Pro82, the first of two consecutive prolines in a surface loop, lay at the centre of the site on the target, an antibiotic biosynthesis monooxygenase from a Chloroflexia bacterium. Nonpolar Val81, Pro83, Val84 and Ile85 flanked it, with a helix bearing Met68 and Gly72 to one side and the strand residues Arg7 and Arg49 to the other. The binder was a 126-residue nanobody, numbered sequentially along its chain rather than by an antibody scheme. All structures and outcomes here were computed, not measured.

Target: MYVRIVRGQPQPEQAEELARRWKEYAAPRLNSAPGFRHGYLSVERTTNRVAGVTVWDNKPGEAVDQTMREFGQQVQDIIAVPPVIEDYEVLAEA

Starting nanobody: DVQLVESGGGLVQAGGSLRLSCAASGFTFSNYIMYWGRQAPGKGREWVSGIQGLNGIAAYASSVKGRFTISRDNAKNTLYLQMNNLKPEDTALYYCVKPLPGVLMGDVPPEELGYWGQGTQVTVSS

Co-folded model of the target and the binder:
């Protein structure tokens, strides 16, 4: 089981718009992807930083990466810096 | 060892164009954000543009937005910067940068972002 964490910085005042586009575009495609379990897009309000956290049965592959590329194009105009993407193997679950 | 080799710099008249290239080796290129940085004479280092390897999200410094386009070819381990409508203030040594893992642009000074290549000189005459 794997967790993908995407850390990013939207343009000022664009965190809610990013979440709206994530819910409209990314979430349905994630929910249809084999092995997808859960996903959240979260914000830290002091810094306006966002974290997308998704949980998978297996390490995300090309089909998931293609979805991310397509979502990237949909949100290109409201992102301030290139996001960091990290994949972690789950060692323990509560 | 990480190696970053920049090329494509030169002398160009204001309003002109150049395309920079960076050949990368010694790491899995597609897994990393890549940046272009620059250093003008007598100035500190500044970031210019960056691009995410997996999703292709690009970002630009305000001084170059709309004029410069970053791109990458992950199959060739190559980073590009298309520079259009060049201005004398764009004169600088341009560097390819491999960031430290997990570092977002803006969290550290540019010189601490990661590993910087040798640079390629761009000189814009008026």
């Amino acid at each position: 089981m794997y967790v993908r964490i995407v850390r990013g910085q939207p343009q000022p005042e664009q965190a809610e718009e990013l979440a709206r586009r994530w819910k409209e575009y990314a979430a349905p495609r994630l929910n249809s992807a084999p092995g997808f379990r859960h996903g959240y897009l979260s914000v830290e309000r002091t810094t306006n930083r966002v974290a997308g956290v998704t949980v998978w049965d297996n390490k995300p592959g090309e089909a998931v990466d293609q979805t991310m590329r397509e979502f990237g194009q949909q949100v290109q105009d409201i992102i301030a810096v290139p996001p960091v993407i990290e994949d972690y193997e789950v060692l323990a679950e509560a | 060892d990480v190696q970053l080799v920049e090329s494509g710099g030169g002398l160009v008249q204001a309003g002109g164009s150049l395309r920079l290239s960076c050949a990368a080796s010694g790491f899995t290129f597609s897994n990393y954000i890549m940046y272009w940085g620059r250093q003008a004479p007598g100035k500190g280092r500044e970031w210019v543009s960056g691009i995410q390897g997996l999703n292709g999200i690009a970002a630009y410094a305000s001084s170059v937005k709309g004029r410069f386009t970053i791109s990458r070819d992950n199959a060739k381990n190559t980073l590009y910067l298309q520079m259009n409508n060049l201005k004398p203030e764009d004169t600088a040594l341009y560097y390819c940068v491999k960031p430290l893992p997990g570092v977002l642009m803006g969290d550290v000074p540019p010189e601490e972002l990661g590993y910087w290549g040798q640079g390629t000189q761009v000189t814009v005459s008026s």

At the start, the nanobody's CDR1 rested against the prolines, CDR2 spanned the loop and the helix, and CDR3 reached the two arginines. Substitutions were made on the best design so far, and each result was compared with it.

The A59L change was predicted to hurt binding. The nanobody's Ala59, in CDR2, had sat against the target's Val81 and Pro82, whereas the leucine design could not be placed reliably. Leucine matches that nonpolar surface chemically, so its bulk was the likelier problem.

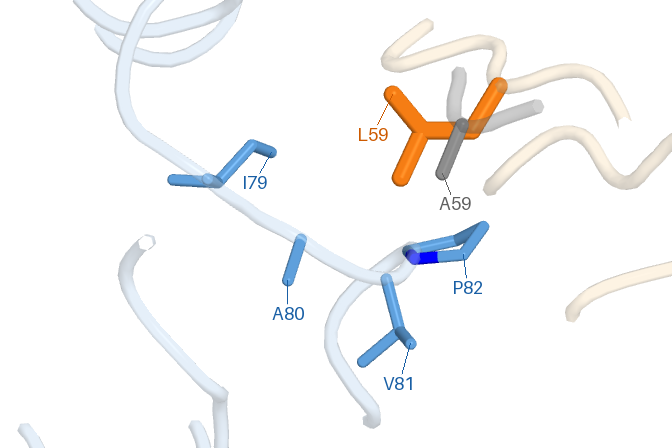
A59L beside Val81 and Pro82, with the old side chain gray, the new one orange and the target's residues blue. The close-ups each come from a single predicted structure, whose polar contacts are dashed; only those that persist from model to model count as bonds in the text.

With L104F, the modelled hold of the binder on the target loosened. Leu104 in CDR3 had nestled among the target's Arg7, Arg49, Val81, Pro83 and Val84. Phenylalanine gave no trustworthy arrangement, perhaps because a broad, rigid ring fitted poorly between them.

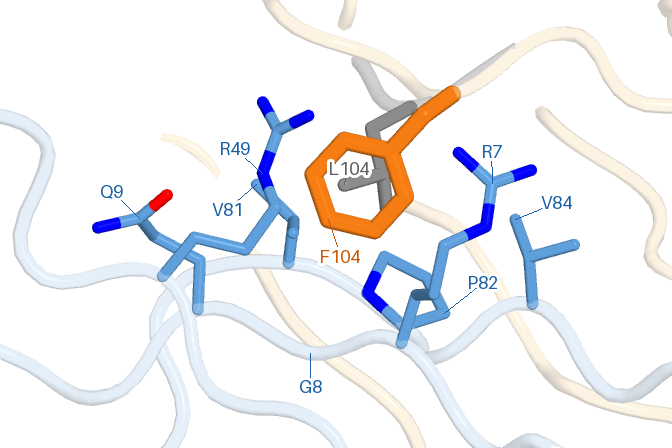
L104F among the target's Arg7, Arg49, Val81 and Val84.

For L104I, the predicted interface was about as good as that of the best design so far. Isoleucine kept the contacts with the target's Arg7, Arg49 and Val84 but gave up Val81 and Pro83. An aliphatic side chain of the same size apparently served despite its different branching. Leucine stayed.

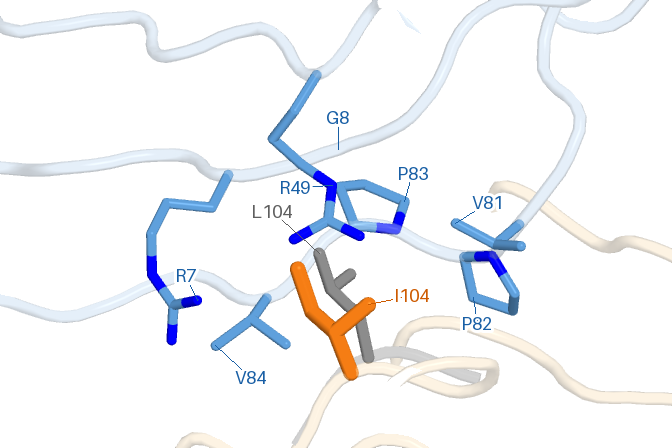
L104I with the target's Arg7, Arg49, Val81, Pro83 and Val84.

The I51L change was computed to be neutral for binding. Either side chain at this CDR2 position only grazed the target's Pro82, so little was at stake, although the nanobody's Ile33 lost touch with Val84. The substitution was not kept.

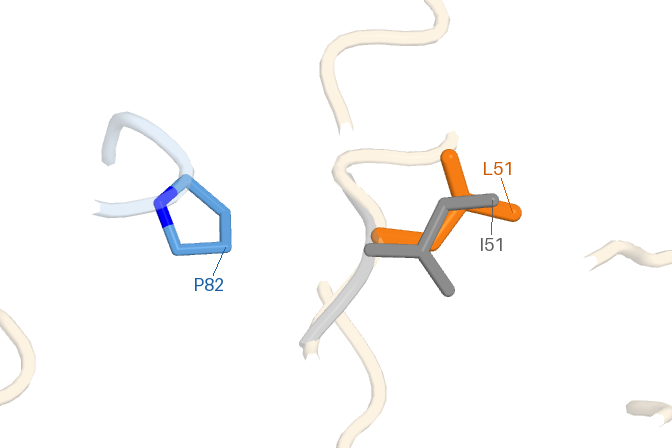
I51L near the target's Pro82.

With G50R, the predicted hold loosened sharply. Gly50 in CDR2 had just brushed the target's Pro82, and with arginine the complex became uncertain. Glycine's light contact may have meant only that it lacked a side chain, leaving little space for a long, charged one.

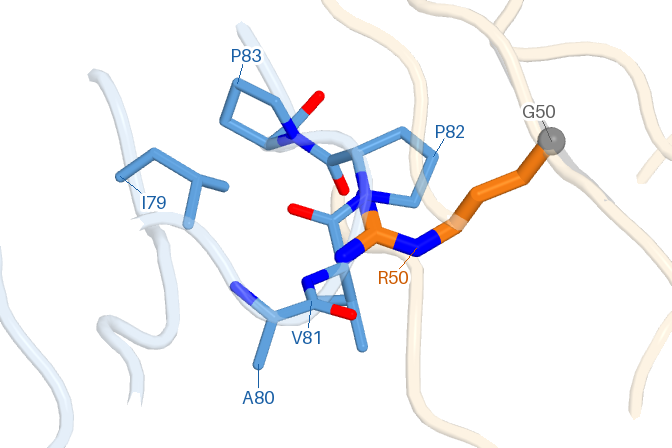
G50R laid onto the earlier design's pose, beside the target's Val81, Pro82 and Pro83.

The interface modelled for A58M/G102D was roughly equal to that of the best design so far. In CDR2, Met58 retained alanine's backbone hydrogen bond to the target's Gln76 and added packing against it. In CDR3, Asp102 retained glycine's backbone bond to Arg7 but brought a negative charge near the target's Glu86. A gain and a penalty may have cancelled, or neither mattered much. Neither substitution was carried forward.

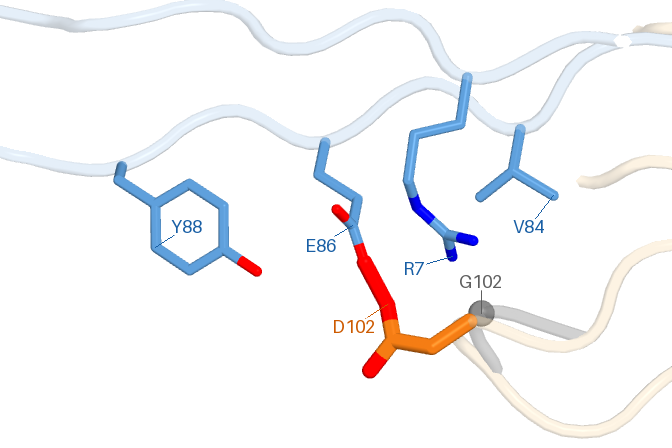
G102D near the target's Arg7 and Glu86.

The D107E change was predicted to hurt binding badly. Asp107 in CDR3 had formed a salt bridge with the target's Arg49, and the glutamate design found no dependable placement. The charge was unchanged and the side chain just one methylene longer, which suggested that the exact position of the carboxylate mattered.

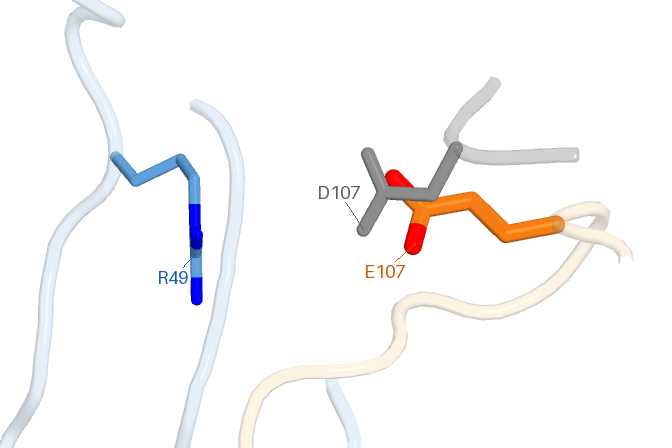
D107E beside the target's Arg49.

With A58T/G102A, the computed hold slackened greatly, and no convincing complex emerged. The nanobody's Ala58 and Gly102 had made backbone hydrogen bonds to the target's Gln76 and Arg7, respectively. Both positions had accepted larger residues, so size alone was a poor explanation. Threonine's branching or alanine's backbone preferences might have disturbed a loop, but the two could not be separated.

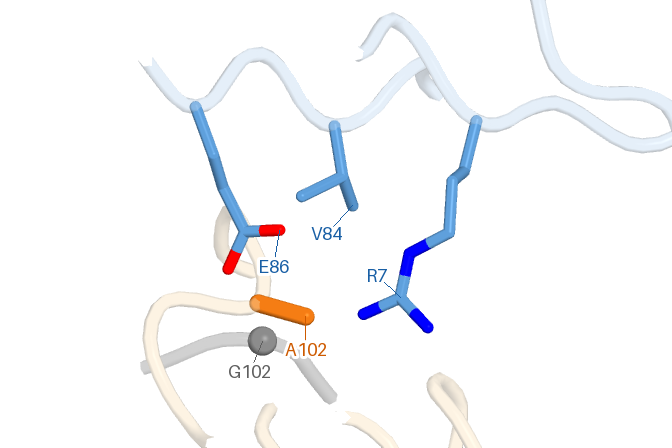
G102A near the target's Arg7, Val84 and Glu86.

For Q52Y/I57F, the predicted interface was far worse than that of the best design so far. In CDR2, Gln52 had lain against the target's Pro83 and Ile85 and hydrogen-bonded to the Pro83 backbone, while Ile57 had touched Gly72, Ile79 and Pro83. The new design had no reliable position. Two aromatic rings may have crowded the space between loop and helix, though either alone could have been responsible.

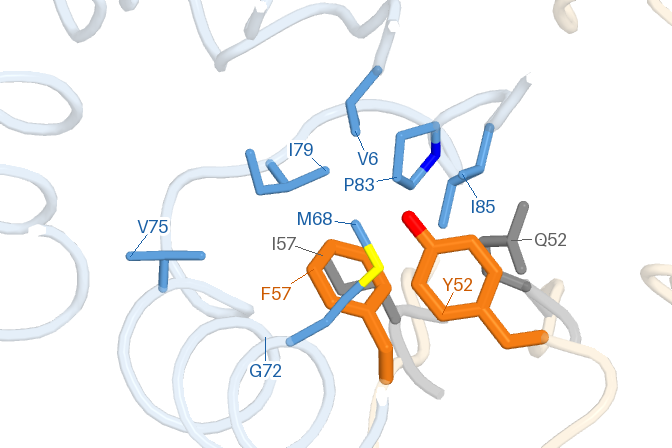
Q52Y/I57F among the target's Met68, Gly72, Ile79, Pro83 and Ile85.

The Y35M/G50S change was expected to hurt binding severely. Tyr35 in CDR1 had pressed on the target's Pro82, with Gly50 at the edge of the same ring, and the variant could not be docked with any certainty. Aromatic rings pair well with proline, a fit that flexible methionine might not reproduce, but the serine could equally have intruded.

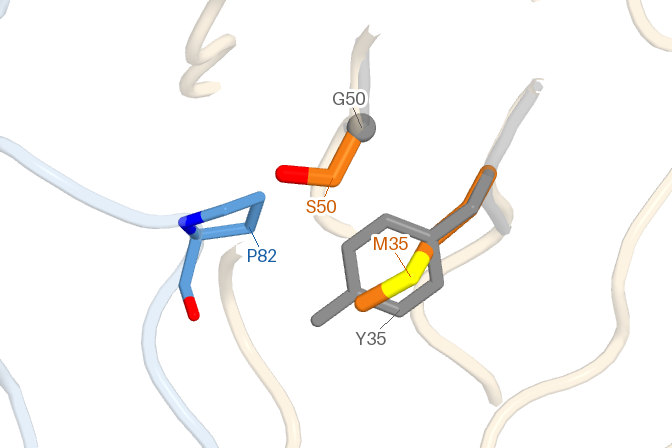
Y35M/G50S laid onto the earlier design's pose, around the target's Pro82.

With L54N, the modelled hold became much looser. Leu54 in CDR2 had made a hydrophobic contact with the target's Ile85, and asparagine left the complex poorly defined. An amide of similar size was presumably a poor cover for a side chain that offers no hydrogen bonds.

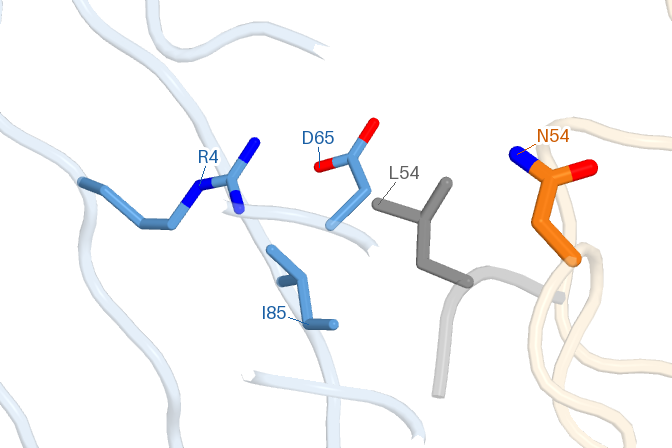
L54N near the target's Arg4, Asp65 and Ile85.

The interface predicted for A59R fell far below that of the best design so far. Alanine's close fit to the target's Val81 and Pro82 gave way to an unsettled complex. As with leucine, the nanobody seemed short of room here, and burying a charge against nonpolar residues could have added to the cost.

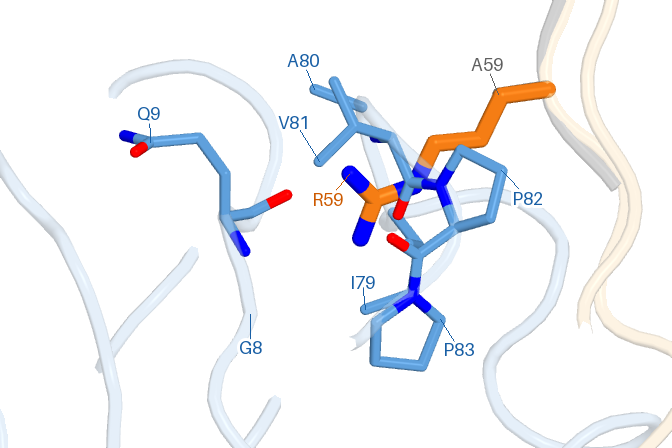
A59R laid onto the earlier design's pose, by the target's Ile79, Val81 and Pro82.

The A59T/G102Y change was computed to hurt binding heavily. No credible arrangement replaced the nanobody's Ala59 contacts with Val81 and Pro82 or its Gly102 backbone bond to Arg7. The result was consistent with a tight space at position 59, but the bulky tyrosine in CDR3 might have been enough by itself.

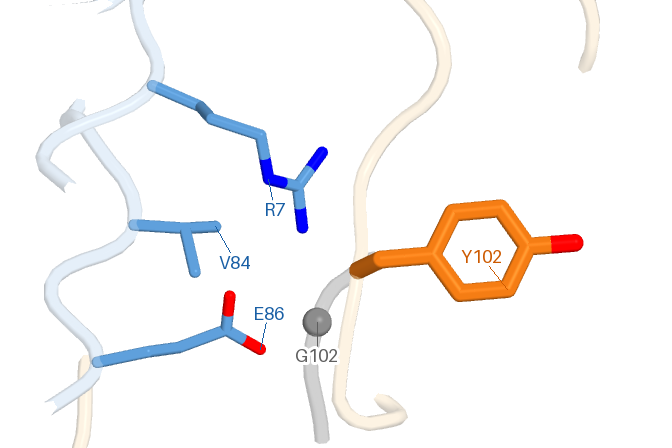
G102Y laid onto the earlier design's pose, near the target's Arg7, Val84 and Glu86.

With Y32A/P99G, the predicted hold tightened, and this became the best design so far. Neither position 32 in CDR1 nor position 99 in CDR3 touched the target consistently, before or after. Elsewhere, the nanobody's Leu54 gained a backbone hydrogen bond to the target's Arg69. Removing a large ring and a rigid proline may have let the loops settle differently, but the effect appeared indirect and could not be assigned to either substitution.

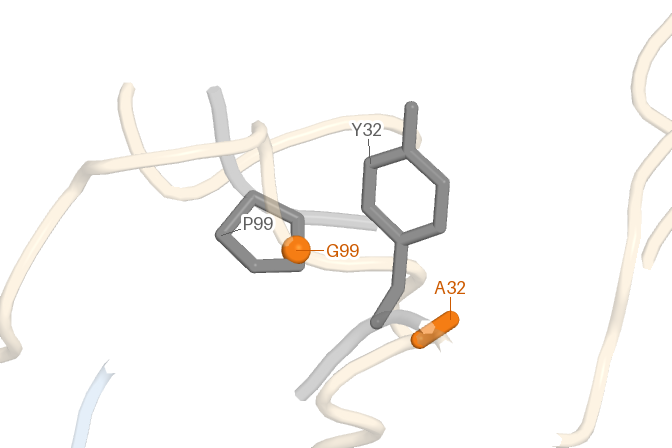
Y32A/P99G, with no target residue close enough to be drawn.

For G56S/D107I, the modelled interface was much worse than that of the best design so far. Ser56 in CDR2, like glycine, only skimmed the target's Arg69 and Gln76. Ile107 leaned on Arg49 but could not form aspartate's salt bridge, and the nanobody's Leu104 also lost contact with that arginine. The missing ion pair was the more plausible cause, although serine might have strained the CDR2 turn.

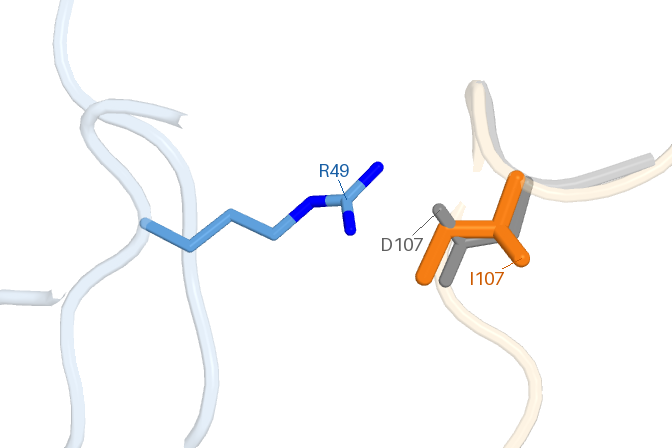
D107I beside the target's Arg49.

The N55W change was predicted to help binding and was carried forward, together with Y32A/P99G. Asn55 in CDR2 had touched only the target's Met68. Tryptophan reached Arg4, Val6 and Ile85 on the strands and Asp65, Met68 and Arg69 on the helix, and it hydrogen-bonded to Asp65. The indole seemed to fill a partly empty pocket, offering a broad nonpolar face to the walls and an NH group suited to the aspartate. The nanobody's Leu104 also gained contact with Gly8, while its Gln52 lost the hydrogen bond to the Pro83 backbone.

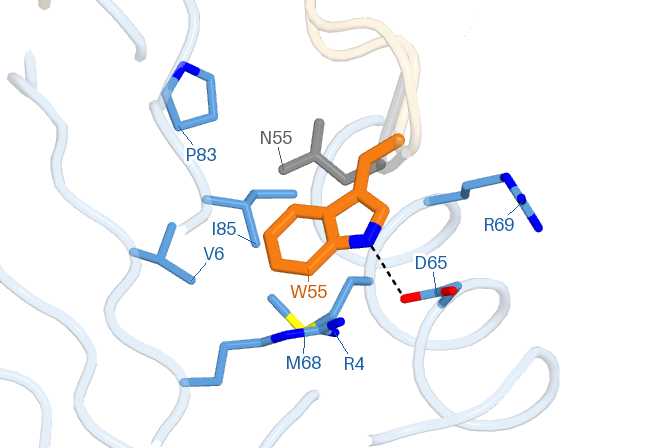
N55W among the target's Arg4, Val6, Asp65, Met68, Arg69 and Ile85.

With I57A/L104N, the computed hold weakened drastically. The nanobody's Ile57 had touched the target's Gly72, Ile79 and Pro83, of which alanine kept only Pro83. Leu104 had by now been resting on Gly8, Val81 and Val84, of which asparagine kept only Val84. Hydrophobic packing thus thinned on both sides of the proline loop, a likely reason for the decline, though each substitution's share was unknown.

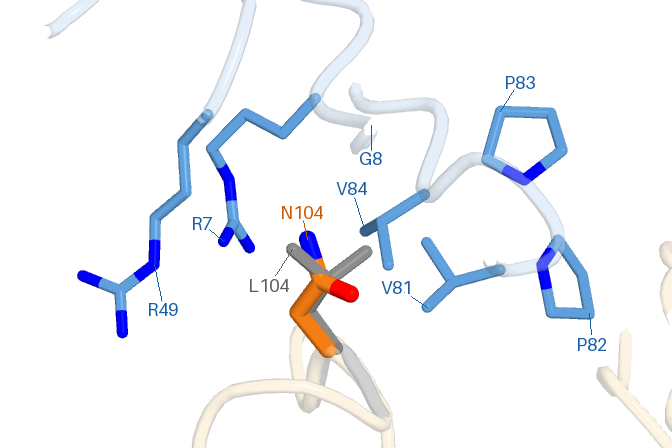
L104N with the target's Gly8, Val81 and Val84.

The predicted interface for G50D was far poorer than that of the best design so far. Aspartate pressed on the target's Pro82, which glycine had hardly reached, while the nanobody's Ile33 and Tyr35 both lost that proline and Gln52 lost Ile85. New contacts from Trp55 to Pro83, Ile57 to Pro82 and Leu104 to Arg7 did not compensate. The side chain apparently pushed the proline out of its seat and set a charge against its nonpolar ring. With arginine also unfavorable, simply having a side chain here looked costly.

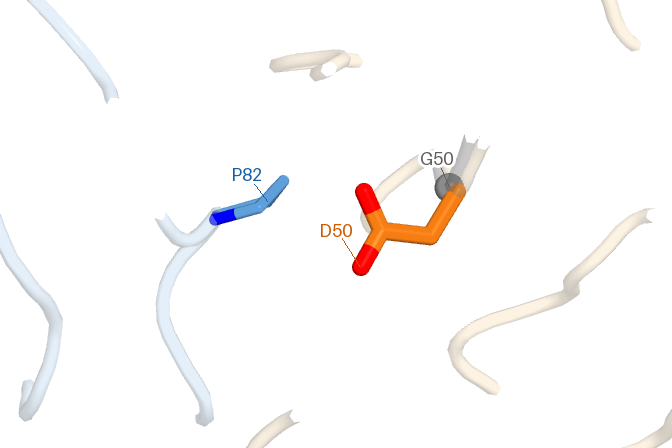
G50D beside the target's Pro82.

The Q52E change was predicted to help binding and was kept. Glutamate at this CDR2 position lay against the target's Pro83 and Ile85 just as glutamine had, while the nanobody's Ile57 lost contact with Ile79. Glutamine's hydrogen bond had already gone when Trp55 arrived, so giving up the amide may have cost little. The contacts did not explain the gain itself, since no new salt bridge appeared.

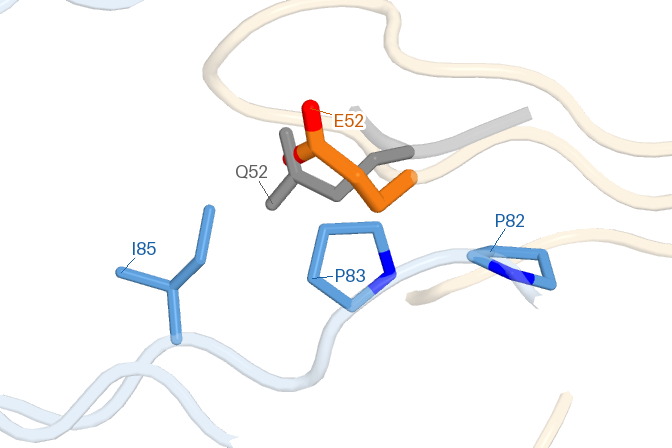
Q52E beside the target's Pro82, Pro83 and Ile85.

The best design overall carried Y32A/Q52E/N55W/P99G. It was predicted to bind far better than the starting nanobody and its interface was modelled with confidence, though whether it really binds remained unknown.

Final nanobody: DVQLVESGGGLVQAGGSLRLSCAASGFTFSNAIMYWGRQAPGKGREWVSGIEGLWGIAAYASSVKGRFTISRDNAKNTLYLQMNNLKPEDTALYYCVKGLPGVLMGDVPPEELGYWGQGTQVTVSS

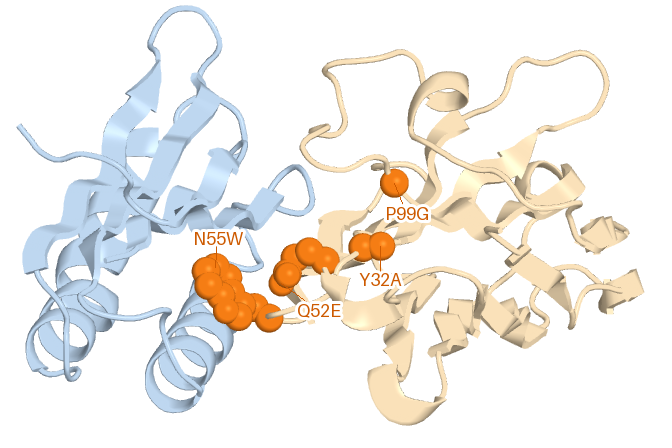
The whole final complex, with the target pale blue, the binder pale orange and the side chains that differ from the start shown as orange spheres.

The predictions favored a binder that cradled the target's proline loop closely. The nanobody's Ile33 and Tyr35 supplied nonpolar cover for Pro82, with glycine at position 50 and alanine at 59 apparently leaving it room. On the helix side, they favored tryptophan at 55, filling the pocket by the target's Val6, Met68 and Ile85 and bonding to Asp65. Beside it they favored leucine at 54 over Ile85 and, once the tryptophan was present, glutamate at 52. Isoleucine at 57 covered Gly72 and Pro83, though it was never varied alone.

In CDR3, the predictions favored a medium-sized aliphatic residue at 104, leucine or isoleucine, against the target's Val84, and specifically aspartate at 107 to pair with Arg49. The nanobody's Met105 rested on Val81 and its Gly102 backbone bonded to Arg7. Away from the contact surface, small residues at 32 and 99 were favored as a pair. The changes to avoid, by the same predictions, were added bulk or charge at 50 and 59, a polar replacement for Leu54, an aromatic ring at 104, less hydrophobic packing at 57 and 104 together, and lengthening or probably removing the acid at 107.